Mutating a nanobody against a polymerase beta nucleotidyltransferase domain

The target was a polymerase beta nucleotidyltransferase domain-containing protein from the Patescibacteria group: MNIRTPIELTQPDNELLTPLPIEALILFGSHAQNVASEWSDYDIAVLVKSNLSKQQRKQIYDKVYDLVSKKINRLVDIDIVFLPEAPMELQNHVAKYGKVLYEQNAQVFPRFRESVMRNYADFAPLRQIFQNATLARITP

The starting binder was a nanobody of 116 residues: QVQLQESGGGLVQAGGSLRLSCAASGNISPGNPMGWYRQAPGKEREFVAGILLTVTKYADSVKGRFTISRDNAKNTVYLQMNSLKPEDTAVYYCAALDVEEDLFYWGQGTQVTVSS

Predicted complex (target, then binder):
């Protein structure tokens, strides 16, 4: 086995996800980067369409958790985060190192990656302004 | 949740002036940088100006012509655009970075058209 506990979704698994407002499921963190131990948590990003209610998020959370837990057959934590409402550095990490478990179509993850990378780069001038303002307060 | 609303765009003759405003709603503090970007037809969005406290930054193409300012009490950032040129024609977007939550925000944009 190339990965200690790989997650692969089958066509029947995909069919359970298709009715949900989920654009993609993406594995990230230590398991996606092949540095996980047997006790490492599974980090799952759920790319959703905007404007979901708290109840819709809980329903999606529960269904994704159940699906993923059946695949790993182990008592480890599954951490689920929702995109795009996650911190920019986390989204950039998912875009750079994430492995797609499910996507509605082949353009979902590439478009997400392009959008995240573009926004991350676009905000470099504002990050620089923050850094310079912080330095001005500390170093006269 | 933060929302940014731009205003002040329009049609102006070359050499004229416009003042853009961006009102921020929600919990964005004065300790977070805000700025302006623009996107001309067929081009990528580019940084124009940004501000936090006394620190400002400008794109080279607008230095000396554009001035950014901020009214923290009104949670509003302004872009004074003087000596406008046809190449300044673009949709201007307000942007904000919440550094504590690591979140970014874009406004919907306001059109600026500079006729020759």
């Amino acid at each position: 086995m190339n990965i200690r506990t790989p997650i692969e979704l089958t066509q029947p698994d995909n069919e359970l996800l298709t009715p949900l407002p989920i654009e993609a499921l993406i594995l990230f963190g230590s398991h996606a980067q092949n540095v996980a131990s047997e006790w490492s948590d599974y980090d799952i990003a759920v790319l959703v369409k905007s404007n979901l209610s708290k109840q819709q998020r809980k329903q999606i959370y529960d269904k994704v958790y159940d699906l993923v837990s059946k695949k790993i057959n182990r008592l480890v934590d599954i951490d689920i985060v929702f995109l795009p409402e996650a911190p920019m550095e986390l989204q950039n990490h998912v875009a750079k190192y994430g492995k797609v478990l499910y996507e509605q179509n082949a353009q979902v993850f590439p478009r997400f990656r392009e959008s995240v990378m573009r926004n991350y780069a676009d905000f470099a001038p504002l990050r620089q302004i923050f850094q310079n303002a912080t330095l001005a307060r500390i170093t006269p | 949740q933060v929302q940014l609303q731009e205003s002040g765009g329009g049609l102006v003759q070359a050499g004229g002036s416009l003042r853009l405003s961006c009102a921020a709603s929600g919990n964005i503090s004065p300790g977070n940088p805000m700025g302006w970007y623009r996107q001309a037809p067929g081009k990528e969005r580019e940084f124009v100006a940004g501000i936090l406290l006394t620190v400002t930054k400008y794109a080279d193409s607008v230095k000396g012509r554009f001035t950014i300012s901020r009214d923290n009490a009104k949670n509003t950032v302004y872009l004074q655009m003087n000596s406008l040129k046809p190449e300044d024609t673009a949709v201007y977007y307000c942007a904000a970075l919440d550094v504590e939550e690591d979140l970014f925000y874009w406004g919907q944009g306001t059109q600026v058209t500079v006729s020759s």

The site lay mainly along a helical stretch of the target, where F123, L126, I129 and F130 offered a hydrophobic surface. The nanobody covered it with P33 from CDR1, L52 and V55 from CDR2, and A95, L97, V99 and F104 from CDR3, helped by framework residues such as Y37 and W106. To one side, its D102 hydrogen-bonded to the target backbone at M88 and E89. Numbering ran sequentially along each chain, without an antibody scheme.

Each step mutated the best design so far, the incumbent. Every gain, loss and tie, like every structure, was computed rather than measured.

The first step, L52→S, left predicted binding about the same. Leucine had rested against the target's F130 and A133, whereas serine touched I129, and nearby contacts shifted a little. A large hydrophobic side chain therefore seemed dispensable here, but the starting design remained the incumbent.

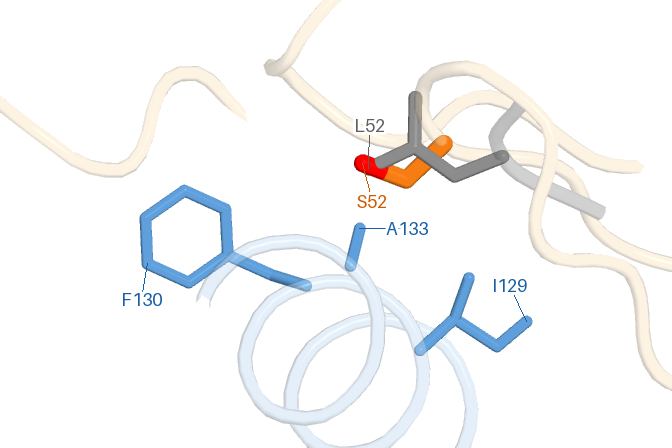
L52→S, with the old side chain in gray, the new one in orange, and target residues I129, F130 and A133 in blue. Each close-up shows one of several predicted models, with close polar atoms joined by dashes; the discussion ignores those that don't recur across predictions.

Step two combined P33→L with D102→F and was predicted to bind far worse. Proline had sat against target L126 and F130, and aspartate had made side-chain hydrogen bonds that phenylalanine cannot form. Either loss could have mattered, but the variant could not be placed reliably on the target.

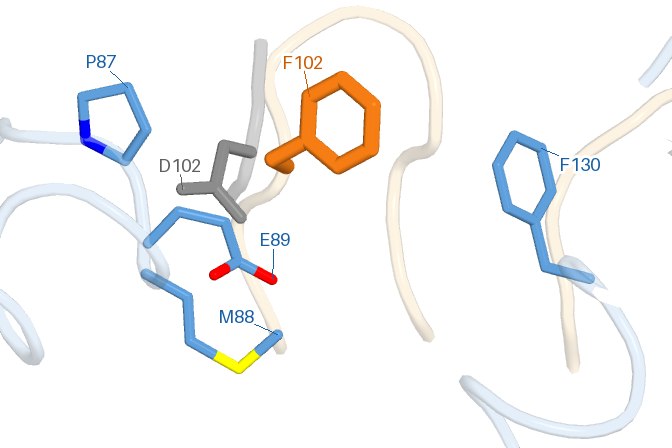
D102→F beside target P87, M88, E89 and F130.

With L53→D and L97→I, step three was predicted to bind better. L53 had made no lasting contact, while the new aspartate formed a salt bridge with target R137. Isoleucine at 97 kept leucine's partners, target F123, L126 and R127. Elsewhere, binder F104 gained contact with target Y120, and binder D102 stopped packing against target E89. The charge pair was an appealing explanation, although neither mutation was tested alone. Both were carried forward.

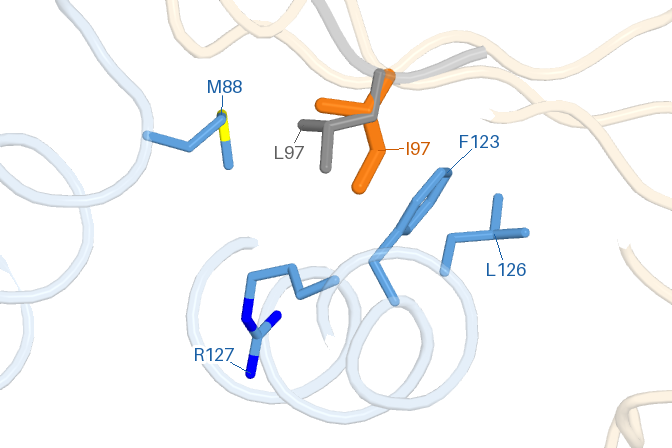
L97→I among target M88, F123, L126 and R127.

Step four made the single mutation F104→Y, and the design was predicted to bind better. The ring still lay against the target's M88, N119, Y120 and F123, and now there was also a hydrogen bond to R127. Tyrosine is phenylalanine with a hydroxyl at its tip, so it apparently added a polar bond without sacrificing the packing. This design became the incumbent.

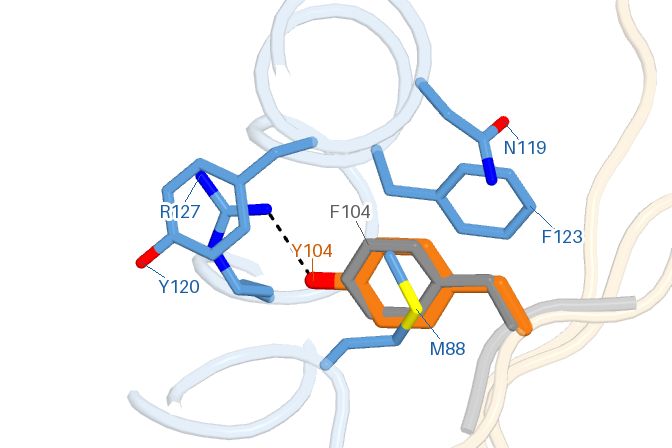
F104→Y with target M88, N119, Y120, F123 and R127.

Next came Y104→W, which was predicted to bind worse. Tryptophan packed against the same residues but lost the bond to target R127. New polar contacts, from binder E44 to target R118 and from binder K57 to target Q128, did not make up the difference. A well-placed hydroxyl seemed to be worth more than a larger ring.

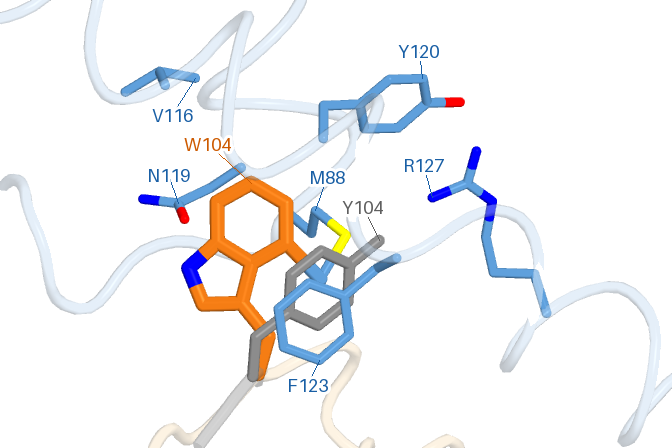
Y104→W with target M88, N119, Y120, F123 and R127.

In step six, M34→E and Y104→A gave a design predicted to bind worse. Position 34 only grazed target L126, before and after. Alanine at 104 still touched target M88 and F123 but gave up N119, Y120 and the bond to R127. Losing the ring was a plausible cause, though a charge at 34, which usually points into the nanobody's core, might also have hurt.

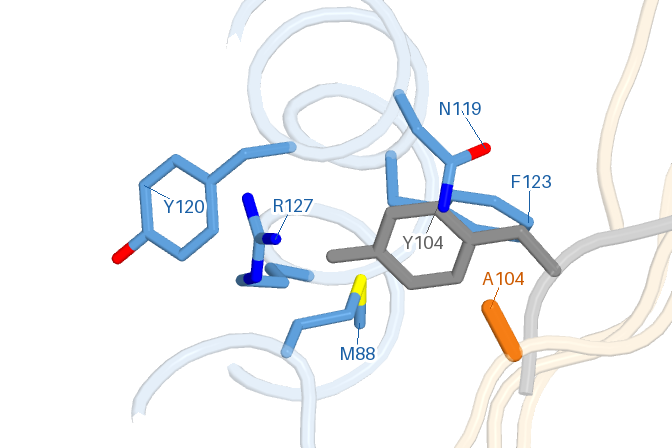
Y104→A against target M88, N119, Y120, F123 and R127.

M34→W alone, in step seven, was predicted to bind worse. Tryptophan scarcely reached target L126, just like methionine, and binder D102 regained its packing against target E89. These contacts did not explain the decline, and the bulky ring may instead have strained the nanobody's own fold.

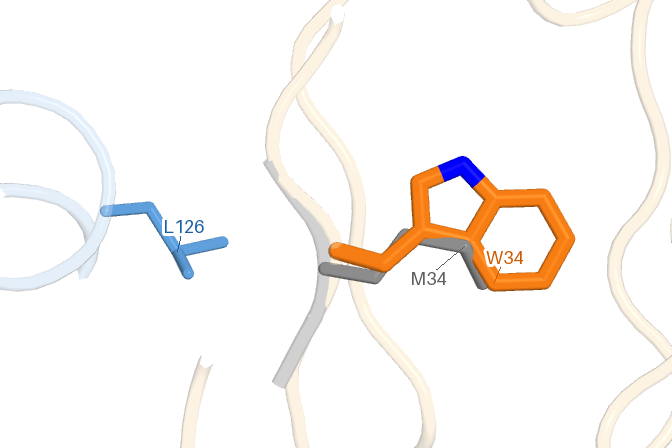
M34→W near target L126.

Step eight paired S29→T with L103→Q, and the result was predicted to bind better. Neither residue at 29 engaged the target steadily. At 103, leucine had merely brushed the target's E85, A86 and M88, whereas glutamine hydrogen-bonded to the backbone of E85 and A86. An exposed loop backbone offers polar groups that an amide can use and a hydrocarbon cannot. That made glutamine the likelier contributor, though it was not isolated, and both mutations entered the incumbent.

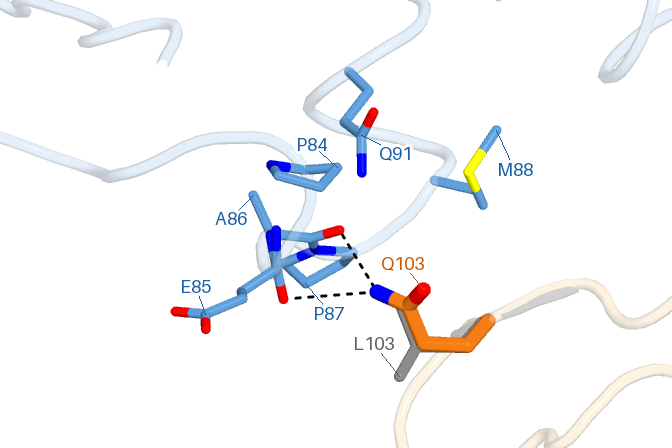
L103→Q beside target P84, E85, A86, P87, M88 and Q91.

For G35→R with Y105→G, step nine, the prediction was far worse binding. G35 had lain at the edge of contact with target L126, as had Y105 with target F123, and the variant had no dependable binding position. A glycine can matter for the room it leaves, so arginine may have crowded the interface, but removing the tyrosine could also have unsettled CDR3.

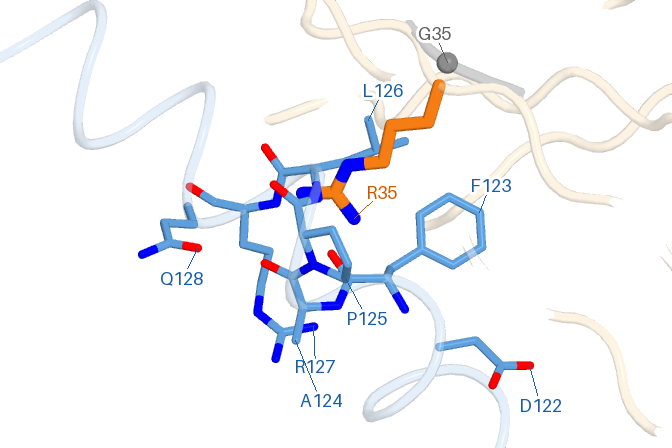
G35→R laid onto the earlier design's pose, with target residues D122 through Q128.

Step ten, G35→I with I51→F, was predicted to bind far worse. The original residues had only skimmed target L126 and I129, respectively, and no trustworthy complex emerged with their replacements. Neither mutation introduced a charge, which suggested that added bulk was the difficulty, whether at the interface or within the nanobody.

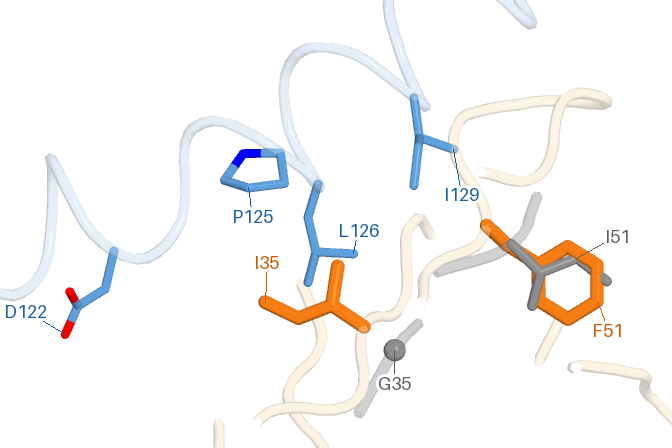
G35→I and I51→F laid onto the earlier design's pose, with target D122, P125, L126 and I129.

G50→R and L52→Y followed in step eleven, and predicted binding was far worse. G50 had been just within reach of target L126 and I129, while L52 had packed against target F130 and A133. The variant's placement was too uncertain to give new contacts. A long, charged side chain probably suited that hydrophobic surface poorly, although the tyrosine's share remained unknown.

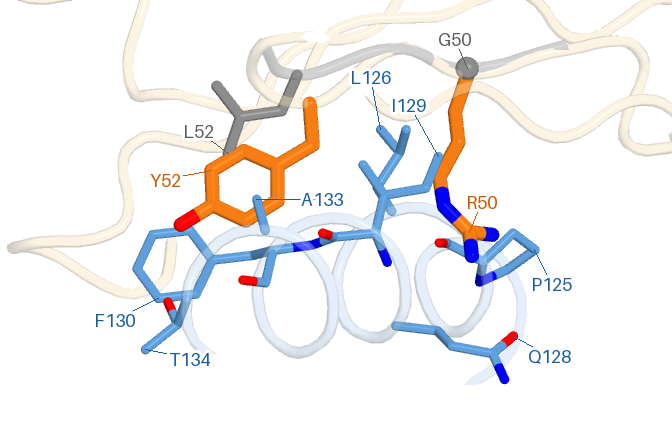
G50→R and L52→Y laid onto the earlier design's pose, near target L126, I129, F130 and A133.

Step twelve introduced Y104→G and Y105→R, a combination predicted to bind worse. Glycine kept only glancing contact with target M88 and F123, and the hydrogen bond to target R127 vanished. Arginine at 105 stayed as peripheral as tyrosine had been, while binder W106 lost its hydrogen bond to target N119. The missing ring at 104 offered the simplest reading, without clearing the arginine.

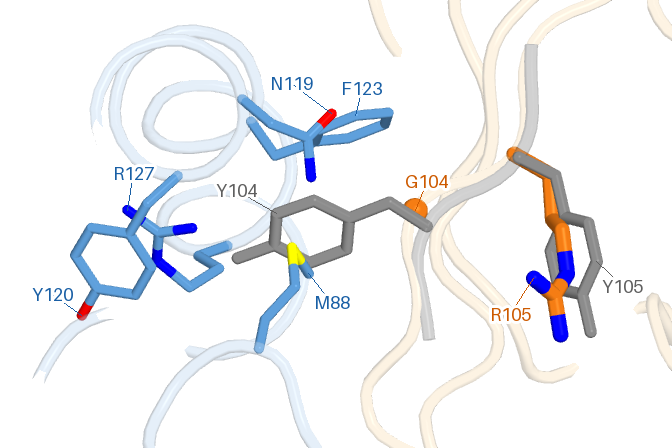
Y104→G and Y105→R with target M88, N119, Y120, F123 and R127.

After P33→F and V99→I in step thirteen, the design was predicted to bind far worse. Phenylalanine retained proline's contacts with target L126 and F130 and even added R127. However, position 99 lost its hold on target F130, and binder V55 slipped away from target N132. Perhaps the larger residues, or the loss of proline's rigidity, disturbed how the loops sat together.

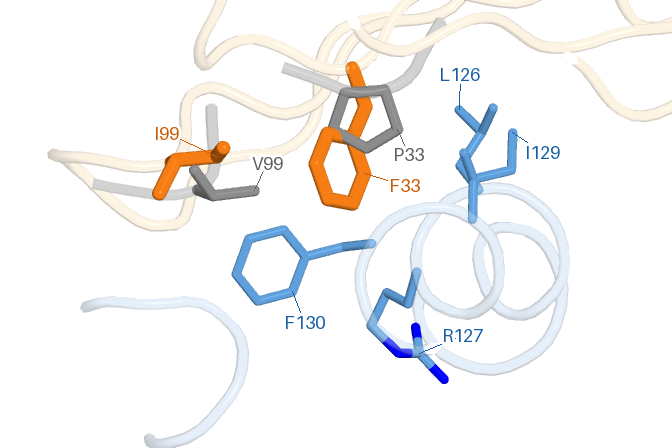
P33→F and V99→I around target L126, R127, I129 and F130.

Step fourteen was Y104→L by itself, and it was predicted to bind far worse. Leucine reached the target's M88, N119 and F123, but neither packed against Y120 nor bonded to R127. Hydrophobicity alone was apparently insufficient. The contacts did not explain why leucine cost more than the pairs containing alanine or glycine here.

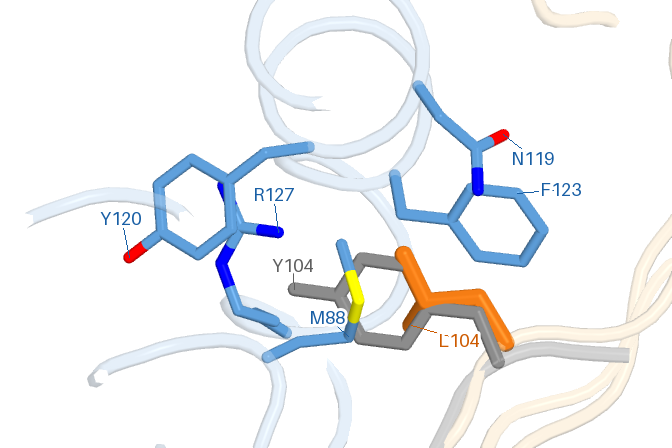
Y104→L among target M88, N119, Y120, F123 and R127.

D102→E together with Y104→S, in step fifteen, produced far worse predicted binding. Glutamate preserved the backbone-to-backbone bond with target M88 but lost aspartate's side-chain bonds to the backbone of M88 and E89, perhaps because it was one carbon too long. Serine hydrogen-bonded to target N119 and touched F123, while abandoning M88, Y120 and R127. Both positions lost interactions, so the blame could not be apportioned.

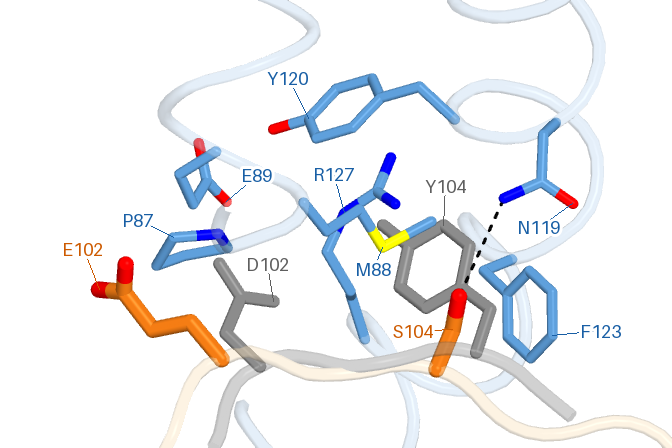
D102→E and Y104→S with target P87, M88, E89, N119, Y120, F123 and R127.

Step sixteen brought L52→W and V99→A, and this pair was predicted to bind worse. Tryptophan held on to target F130 and A133 and extended to R137, and alanine still touched F130. Meanwhile, binder V55 lost target N132 and A133, so the large ring may have gained its reach at a neighbour's expense. The smaller side chain at 99 could also have contributed.

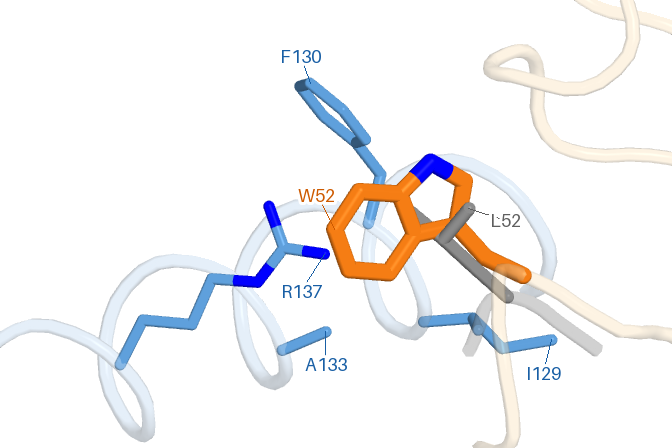
L52→W beside target I129, F130, A133 and R137.

In step seventeen, G35→M and Y105→I were predicted to make binding far worse. The old residues had made only faint contact with target L126 and F123, and the variant found no reliable placement. All three designs that replaced G35 shared that fate, which pointed to a lack of space there, although each carried a second mutation.

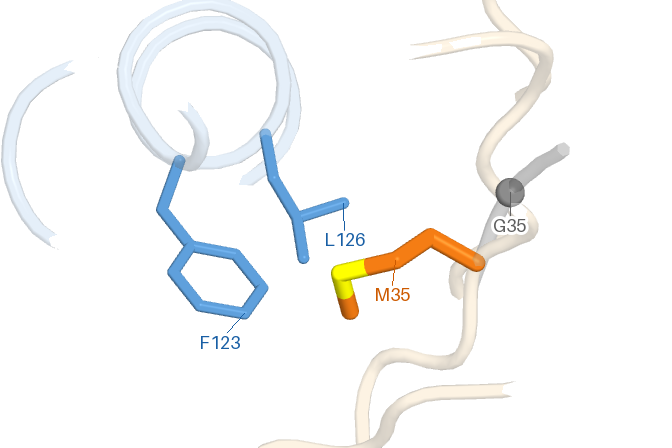
G35→M near target F123 and L126.

The best design overall was therefore the incumbent from step eight, carrying S29→T, L53→D, L97→I, L103→Q and F104→Y. It was predicted to bind far better than the starting nanobody, and its interface was modelled with confidence.

Its sequence was: QVQLQESGGGLVQAGGSLRLSCAASGNITPGNPMGWYRQAPGKEREFVAGILDTVTKYADSVKGRFTISRDNAKNTVYLQMNSLKPEDTAVYYCAAIDVEEDQYYWGQGTQVTVSS

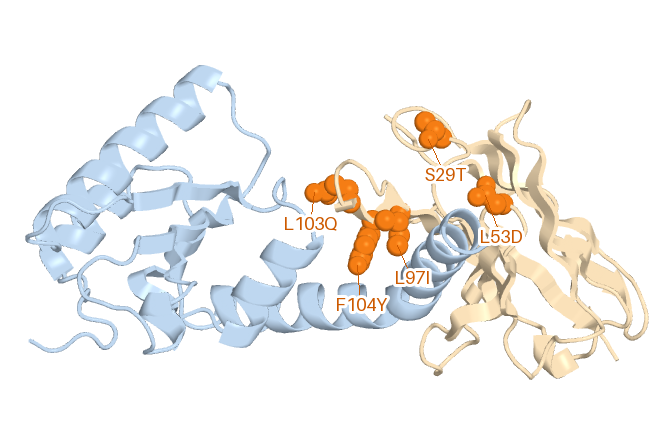
The whole final complex, with the target in pale blue, the binder in pale orange, and side chains that differ from the start as orange spheres.

What, then, did this target want? The predictions favored a compact hydrophobic cover over its F123, L126, I129, F130 and A133, supplied by the binder's P33, L52, V55, A95, I97 and V99, with serine also tolerated at 52. The framework extended that cover, with Y37 on target D122, F47 and K57 on target P125, and W106 on target N119 and F123. The clearest preference was for tyrosine at binder position 104, packing its ring against target M88, N119, Y120 and F123 while bonding to R127.

Around that centre, the predictions favored polar side chains matched to their partners: aspartate at 102 and glutamine at 103 for the target backbone between E85 and E89, and aspartate at 53 for target R137. They disfavored bulky replacements for the binder's G35, G50 and P33. All of those lessons came from paired mutations and were correspondingly less certain, whereas single mutations argued directly against tryptophan at 34 and against tryptophan or leucine at 104.